# Engineering an antibody Fv against a plasmid stabilization protein

The target was a plasmid stabilization protein from an unclassified Stenotrophomonas.

Target sequence: MTVTWKPTALEDRHRLLEAALLLAIAKPDPHLFAAAVARDESFQAEGAGLDGVATFKRGPEPGSYVYTTQDGHFVLLYSRDSGQVEIERVYPARSNWKSTV

Starting Fv, with heavy and light chains each numbered sequentially: VH: EVQLQESGPGLVKPGGSLSLSCAASGFSIENYILSWVRQTPERGLEWVAYIRFSGKTHYAPSTVKGRFTVSRDNAKNTLYLQMNSLTSEDTAVYYCAANESVLEFFFQYWGQGTLVTVSS VL: DIQMTQSPASLSASVGDRVTITCRASENIVVVLAWYQQKPGKSPKLLVYNANKLQEGVPSRFSGSGSGTDFSLTISSLQPEDFATYYCQHGNVRSATFGSGTKLEIK

Folding the sequences together gives this model.
Amino acid sequence: MTVTWKPTALEDRHRLLEAALLLAIAKPDPHLFAAAVARDESFQAEGAGLDGVATFKRGPEPGSYVYTTQDGHFVLLYSRDSGQVEIERVYPARSNWKSTV
Amino acid sequence: EVQLQESGPGLVKPGGSLSLSCAASGFSIENYILSWVRQTPERGLEWVAYIRFSGKTHYAPSTVKGRFTVSRDNAKNTLYLQMNSLTSEDTAVYYCAANESVLEFFFQYWGQGTLVTVSS
Amino acid sequence: DIQMTQSPASLSASVGDRVTITCRASENIVVVLAWYQQKPGKSPKLLVYNANKLQEGVPSRFSGSGSGTDFSLTISSLQPEDFATYYCQHGNVRSATFGSGTKLEIK
């Protein structure tokens, strides 16, 4: 079983992280910087665990699934097929992500 | 494991063009930000360009005039740098680099480097 | 443009020594700084990122510290394979800037 990130999901992570890091740099605030980095590391870690998940919530399209991050703030949209998990998008949980699919 | 290999060295006259390639092995470049960095004894290490997962590109100010173009071919697992209108200031060892991070801040893996000489 | 000033430019030391090299940024970069090792004829190798995070596979005798404008790389007990040139580097979403290097030579 492998977990991969589509370029779209990596660009979603980049956009979320860039916004947080730019704020932390502008203040400057090393605690905000560390928190932003830790959040992206948690996306990587939680995404890597998706191939071991026994239950999964269906997404808005056939063959798609949804994972809510442990902090409840983000959603990973992914697909599963024959020993592969592919993470397609990362959305804020309280956004209109369902309407943009 | 992770390996990057630039095309062989090149000699070009001022005003000429050269295309560099960087072949990756042991991993798929699909998930990597790819970069070019060059080095001379006089100017040291100097970032040239990067290309993101989506194909979006960014260039150092030294390429502001549109002389360099970076591209990637994920099917061939290869990064490219097209260099036009070369001057003696473009003489350097050119490295390709890859980073698994979603940010282009640092350079995690490096190729061996290839010498480009721009000389009459 | 952010400039990175490394010191010293060169340093002589013996196996077993504790060595510290420094890097100063021209403006506050928080912790967005990396350290690289380069041996003659070889490409750079990432040692430390985000000021104090050790890259996988790098020996624990290497450590980075600092935030804001002043940063350092320390080798706690110098080994024969550590004689090299060390570079600091800052990067952001639009650029990357390297220091001029510190050459670490055997005494």

All structures and binding effects described here were predicted by computation, and none was measured.

## 1. Heavy Glu30Arg/Leu103Asp

When the binder took on heavy Glu30Arg/Leu103Asp, its predicted engagement with the target was severely impaired. Heavy Glu30 had lain near the like-charged target Glu86, while heavy Leu103 rested against target Leu17 and Leu21. The mutant could not be placed reliably. A carboxylate facing those leucines may have outweighed any relief of repulsion, and the starting design was retained.

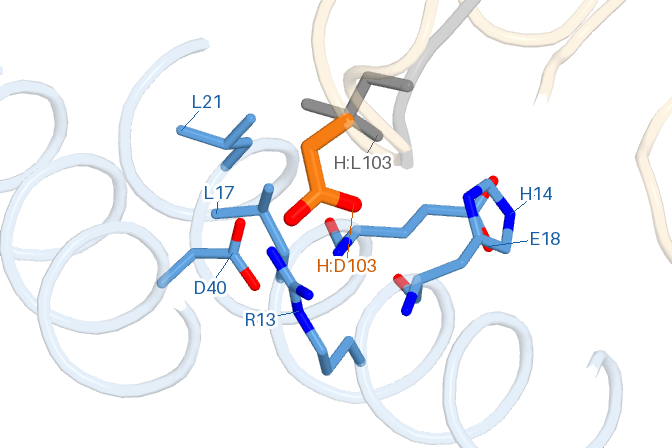
Heavy Leu103Asp is overlaid on the earlier pose, with the old side chain gray, the new one orange, and target residues including Leu17 and Leu21 blue. These views use one predicted model apiece and draw its polar contacts as dashes; a bond that most other predictions lack is treated as absent in the text.

## 2. Heavy Asn31Gln/Val102Pro

The heavy Asn31Gln/Val102Pro mutant was predicted to bind about as well as the starting design. Heavy residue 31 exchanged packing against target Leu10 for a hydrogen bond to the target Trp5 backbone. Heavy Val102 had touched target Leu10, Arg13 and His14, with a backbone hydrogen bond to the histidine, whereas proline made no lasting contact.

Elsewhere, heavy Glu30 met target Pro7 and heavy Ile33 met target His14, but heavy Arg52 approached the like-charged target Arg15. Gains and losses apparently balanced, and neither mutation was kept.

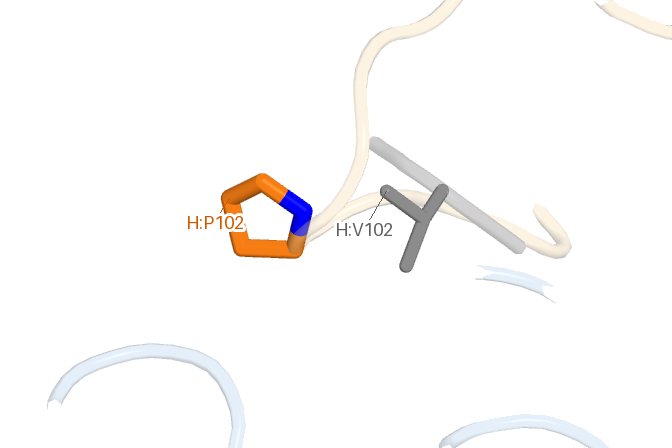
Heavy Val102Pro is shown with the old binder overlaid on the new pose.

## 3. Heavy Asn31Ala/Ser54Asn/Phe105Glu

After heavy Asn31Ala/Ser54Asn/Phe105Glu, the modelled interface was far less stable, and the mutant was discarded. Heavy Asn31 had contacted target Leu10, heavy Ser54 had hydrogen-bonded to target Glu11, and heavy Phe105 had covered target Leu21. No dependable pose emerged. Placing an acid against a target leucine was again a possible cause, although it was not isolated.

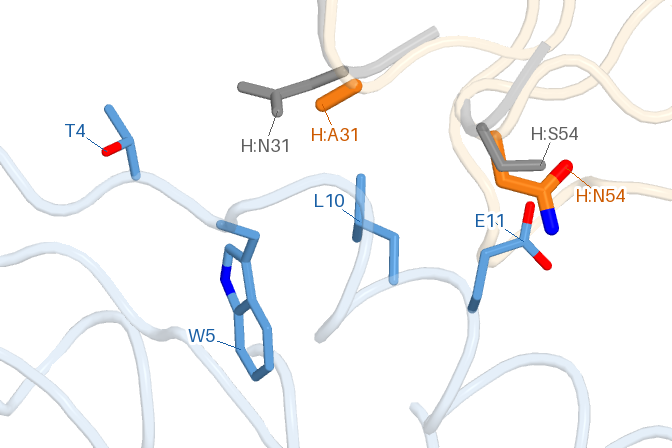
Heavy Asn31Ala/Ser54Asn is overlaid on the earlier pose near target Trp5, Leu10 and Glu11.

## 4. Heavy Glu30Asp/Asn31Ser/Leu103Phe

With heavy Glu30Asp/Asn31Ser/Leu103Phe applied, predicted binding was enhanced. Heavy Phe103 preserved the contacts with target Leu17 and Leu21 and also reached target Glu18. The shorter heavy Asp30 and Ser31 only grazed target Leu10, and the close approach to target Glu86 disappeared. Broader coverage of the helix, reduced repulsion or both could have contributed. This became the best design so far.

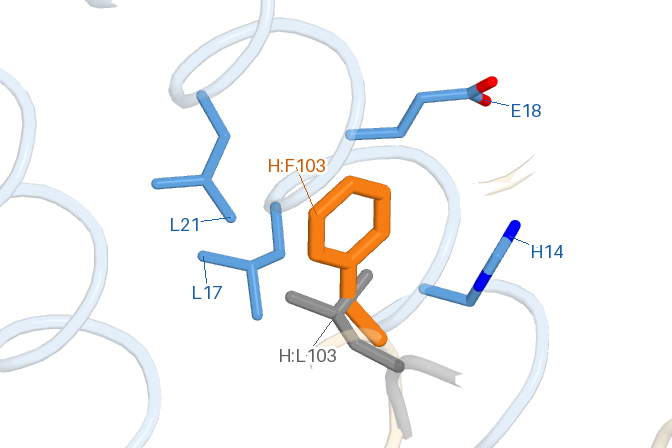
Heavy Leu103Phe is shown beside target His14, Leu17, Glu18 and Leu21.

## 5. Heavy Ser54Asp and light Asn28Tyr

The computed consequence of heavy Ser54Asp with light Asn28Tyr was greatly weakened binding, so both were dropped. Heavy Ser54 had hydrogen-bonded to target Glu11, and light Asn28 had leaned on target loop residue Pro28. The mutant's placement was uncertain. Repulsion between the new aspartate and target Glu11 was a reasonable explanation, though the bulky tyrosine might also have interfered.

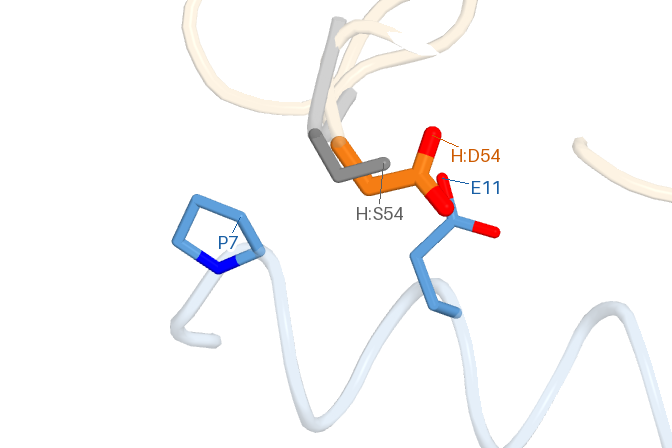
Heavy Ser54Asp is overlaid on the earlier pose near target Pro7 and Glu11.

## 6. Heavy Glu104Asp

Once the binder carried heavy Glu104Asp, its expected engagement fell sharply, and glutamate was retained. Heavy Glu104 had brushed target Val37, whereas aspartate brushed target His14. New packing joined heavy Phe105 to target Phe33, light Val30 to target Ala24, and light Val32 to target Leu21. These changes suggested a rearranged interface but did not explain so large a loss.

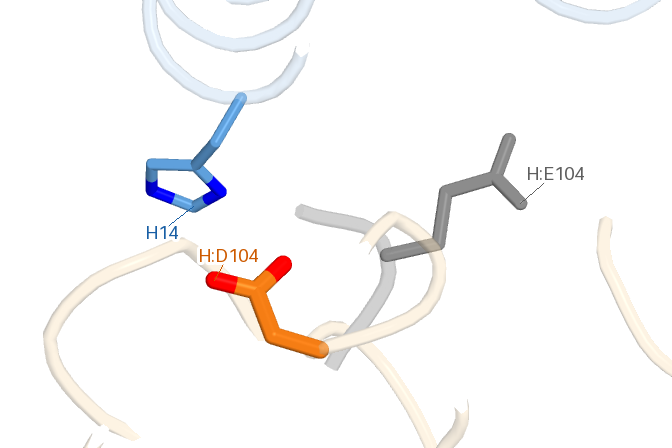
Heavy Glu104Asp is shown near target His14, with the old binder overlaid on the new pose.

## 7. Heavy Val102Ile/Phe103Leu and light Val93Ile

The mutant combining heavy Val102Ile/Phe103Leu with light Val93Ile was a far weaker predicted binder than the best design so far. Heavy residue 102 gave up target Arg13 and its backbone hydrogen bond to target His14, touching target Glu41 instead. Heavy residue 103 lost its hold on target Leu17, Glu18 and Leu21, while light residue 93 added target His14 to its contact with Glu18.

Light Asn28 left target Pro28, light Val30 gained target Leu21 and Ala24, and heavy Phe105 gained target Phe33. Because heavy Leu103 had made contacts in the starting design, the combination may have displaced the loop. It was rejected.

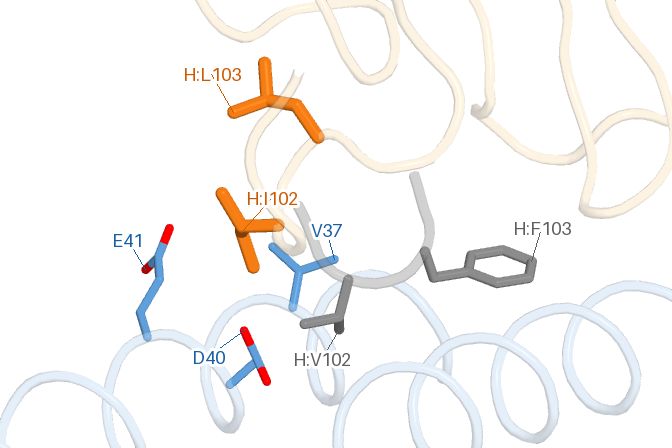
Heavy Val102Ile/Phe103Leu is shown near target Val37, Asp40 and Glu41, with the old binder overlaid on the new pose.

## 8. Heavy Ser54Met and light Val31Leu

After heavy Ser54Met and light Val31Leu, the interface was predicted to be more stable. Heavy Ser54 had engaged only target Glu11. Methionine lay across target Pro7, Thr8 and Glu11, with a backbone hydrogen bond to the glutamate, which heavy Phe53 now also packed against. Light Leu31 kept valine's contact with target Phe33 and extended to Pro30. Either longer nonpolar side chain could have helped by burying more helix surface, and both were carried forward.

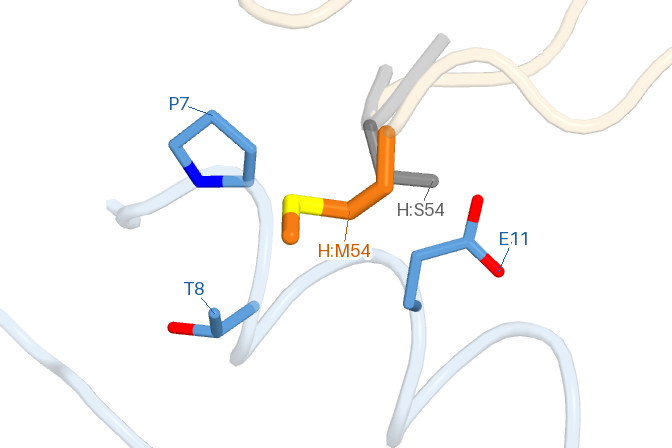
Heavy Ser54Met is shown beside target Pro7, Thr8 and Glu11.

## 9. Heavy Ser31Tyr

With heavy Ser31Tyr applied, computed binding was roughly maintained. Tyrosine settled against target Leu10, which serine had scarcely reached. The added packing brought no clear benefit, suggesting that this position contributed little, and serine stayed.

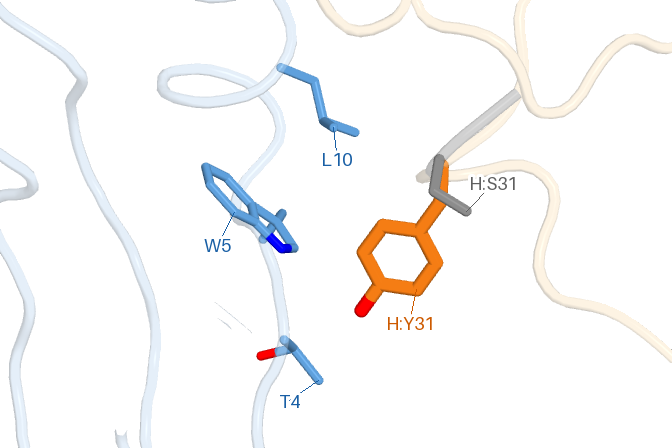
Heavy Ser31Tyr is shown beside target Thr4, Trp5 and Leu10.

## 10. Heavy Phe53Tyr/Met54Ser

The predicted result of heavy Phe53Tyr/Met54Ser was much weaker binding. Heavy Tyr53 still touched target Leu10 and Glu11 but lacked phenylalanine's contact with target Pro7 and its backbone hydrogen bond to Glu11. Heavy Ser54 hydrogen-bonded to that glutamate but no longer covered target Pro7 or Thr8. Uncovering this end of the helix probably caused the loss, and the pair was discarded.

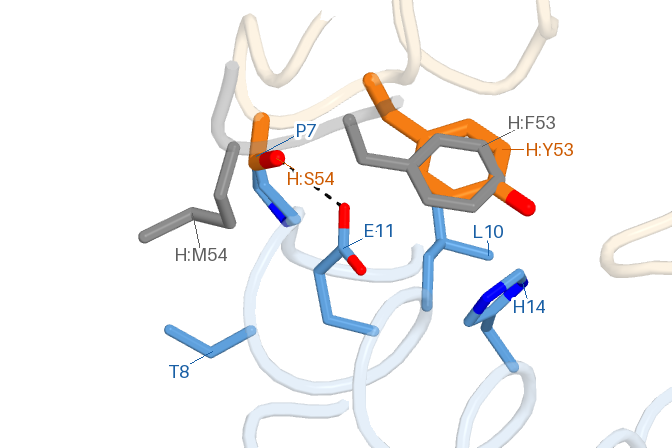
Heavy Phe53Tyr/Met54Ser is shown beside target Pro7, Thr8, Leu10 and Glu11.

## 11. Heavy Arg52Asn/Val102Glu and light Asn50Val

When the binder acquired heavy Arg52Asn/Val102Glu and light Asn50Val, its modelled engagement was greatly impaired. Heavy Arg52 had formed a salt bridge with target Glu11, heavy Val102 had contacted target Arg13 and His14, and light Asn50 had touched target Phe33. Without a trustworthy pose, removal of the salt bridge and introduction of charge at a packed position remained only plausible causes. None of the mutations was kept.

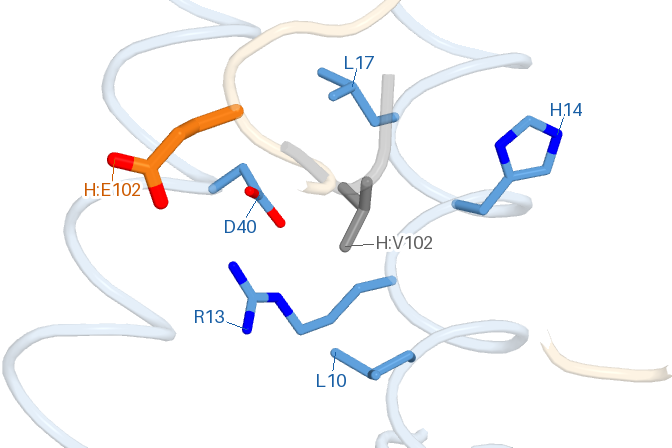
Heavy Val102Glu is overlaid on the earlier pose near target Arg13, His14, Leu17 and Asp40.

## 12. Light Val32Ala

The light Val32Ala mutant was a stronger predicted binder than the best design so far and replaced it. Valine had touched target Ile25 and Phe33, whereas alanine touched only Phe33. The contacts alone did not explain the gain, although a smaller side chain may have eased crowding against this hydrophobic patch.

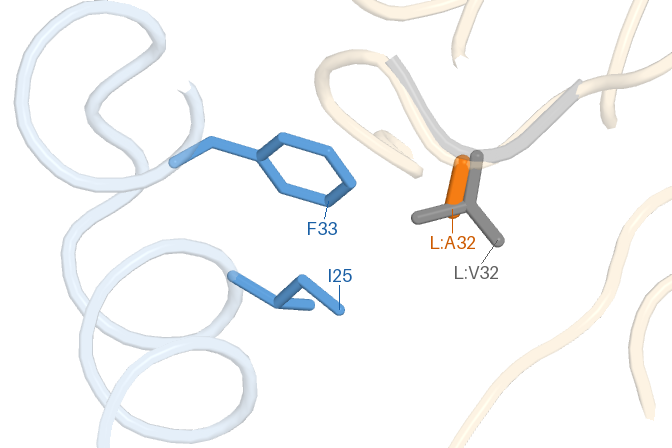
Light Val32Ala is shown beside target Ile25 and Phe33.

## 13. Heavy Arg52Asn and light Leu31Tyr

Following heavy Arg52Asn and light Leu31Tyr, the computed interface was much less stable, and both were rejected. Heavy Arg52 had lain against target Glu11 and His14 and paired with the glutamate's charge, but the short, neutral asparagine hardly reached Glu11. Light Tyr31 preserved leucine's contacts with target Pro30 and Phe33, making the missing arginine the likelier cause.

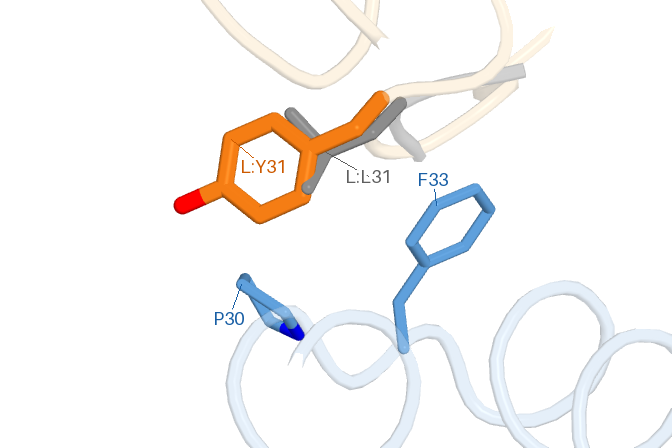
Light Leu31Tyr is shown beside target Pro30 and Phe33.

## 14. Heavy Asn99Thr/Ser101Pro

With heavy Asn99Thr/Ser101Pro in place, expected binding was greatly reduced, and the mutant was set aside. Neither position contacted the target consistently before or after, yet the binder shifted and light Leu31 lost target Pro30. Proline and β-branched threonine both restrict the backbone, so they may have acted indirectly by reshaping CDR-H3.

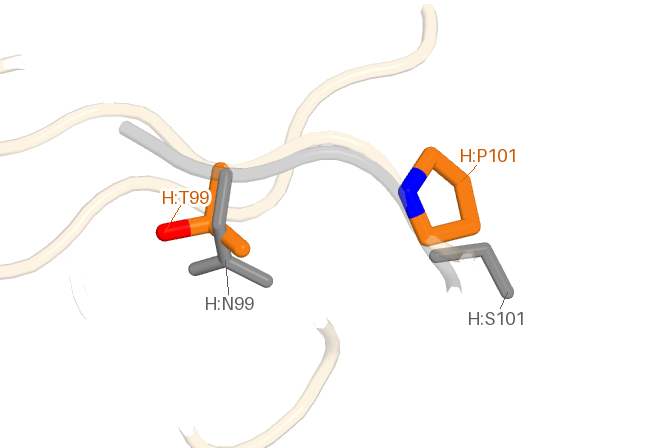
Heavy Asn99Thr/Ser101Pro is shown with the old binder overlaid on the new pose.

## 15. Heavy Phe53Leu and light Leu31Met/Asn50Leu

The modelled consequence of heavy Phe53Leu with light Leu31Met/Asn50Leu was weakened binding. Heavy Leu53 retained target Pro7 and Leu10 but lost Glu11, and light Met31 retained target Phe33 but lost Pro30. Light Leu50 reached target Val37 as well as Phe33, apparently without compensating. The best design so far was unchanged.

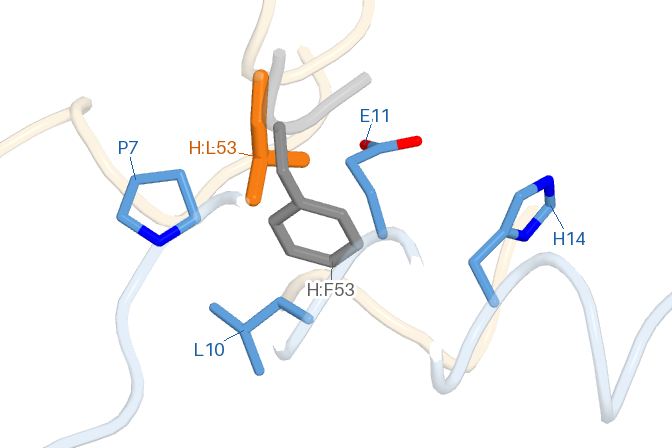
Heavy Phe53Leu is shown beside target Pro7, Leu10, Glu11 and His14.

## 16. Heavy Ser101Pro and light Asn92Ser

On taking up heavy Ser101Pro and light Asn92Ser, the binder was predicted to engage the target far more weakly, so neither was adopted. Neither original residue had a persistent target contact, and the mutant had no reliable pose. The proline shared with mutant 14 again suggested a distorted CDR-H3, although it was never tested alone.

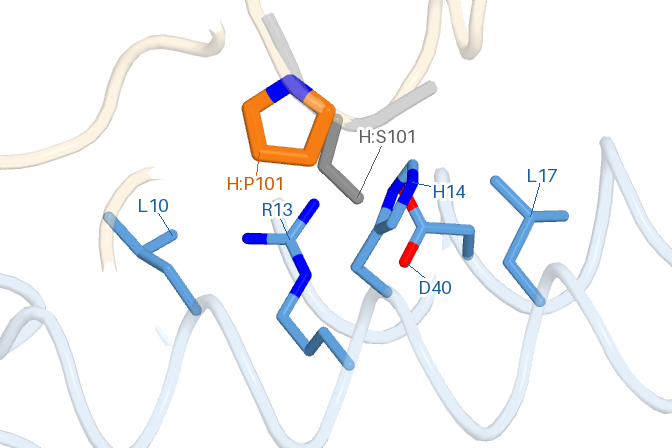
Heavy Ser101Pro is overlaid on the earlier pose near target Leu10, Arg13, His14 and Leu17.

## The final design and the target's preferences

Mutant 12 was the best overall, carrying heavy Glu30Asp/Asn31Ser/Ser54Met/Leu103Phe and light Val31Leu/Val32Ala. Its predicted binding was far better than that of the starting design, and its interface was modelled with confidence.

Final sequence: VH: EVQLQESGPGLVKPGGSLSLSCAASGFSIDSYILSWVRQTPERGLEWVAYIRFMGKTHYAPSTVKGRFTVSRDNAKNTLYLQMNSLTSEDTAVYYCAANESVFEFFFQYWGQGTLVTVSS VL: DIQMTQSPASLSASVGDRVTITCRASENIVLALAWYQQKPGKSPKLLVYNANKLQEGVPSRFSGSGSGTDFSLTISSLQPEDFATYYCQHGNVRSATFGSGTKLEIK

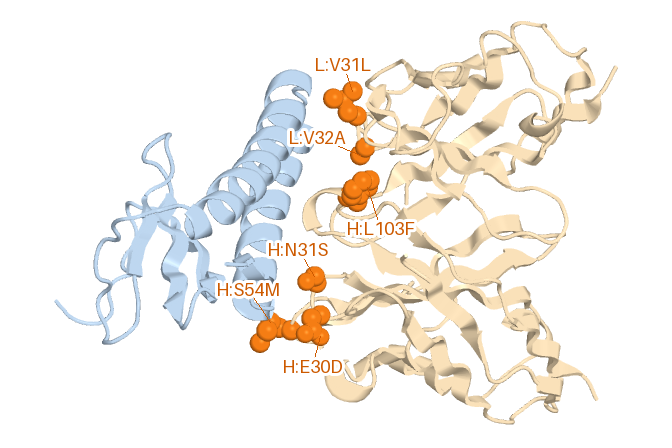
The final complex is shown with the target pale blue, the binder pale orange, and side chains differing from the start as orange spheres.

The predictions favored coverage of two target patches. Along the target helix from Pro7 to His14, they favored a long cation at heavy 52 to pair with target Glu11, phenylalanine at heavy 53, and a long nonpolar side chain such as methionine at heavy 54. Around target Ile25, Pro30 and Phe33, they favored aliphatic residues of suitable size: light Val30, Leu31 and the small Ala32. Light Asn28, Asn50 and Val93 supplied further packing, and light Lys53 formed a salt bridge with target Glu41.

In CDR-H3, the predictions favored keeping heavy Phe103, although it arrived with other mutations and was not among the final contacts. They also favored heavy Glu104 over aspartate, despite its final proximity to target Glu18. The changes to avoid, inferred from combined mutations, were removal of heavy Arg52, replacement of heavy Phe53, proline at heavy 101, and new acids at heavy 54, 102, 103 or 105.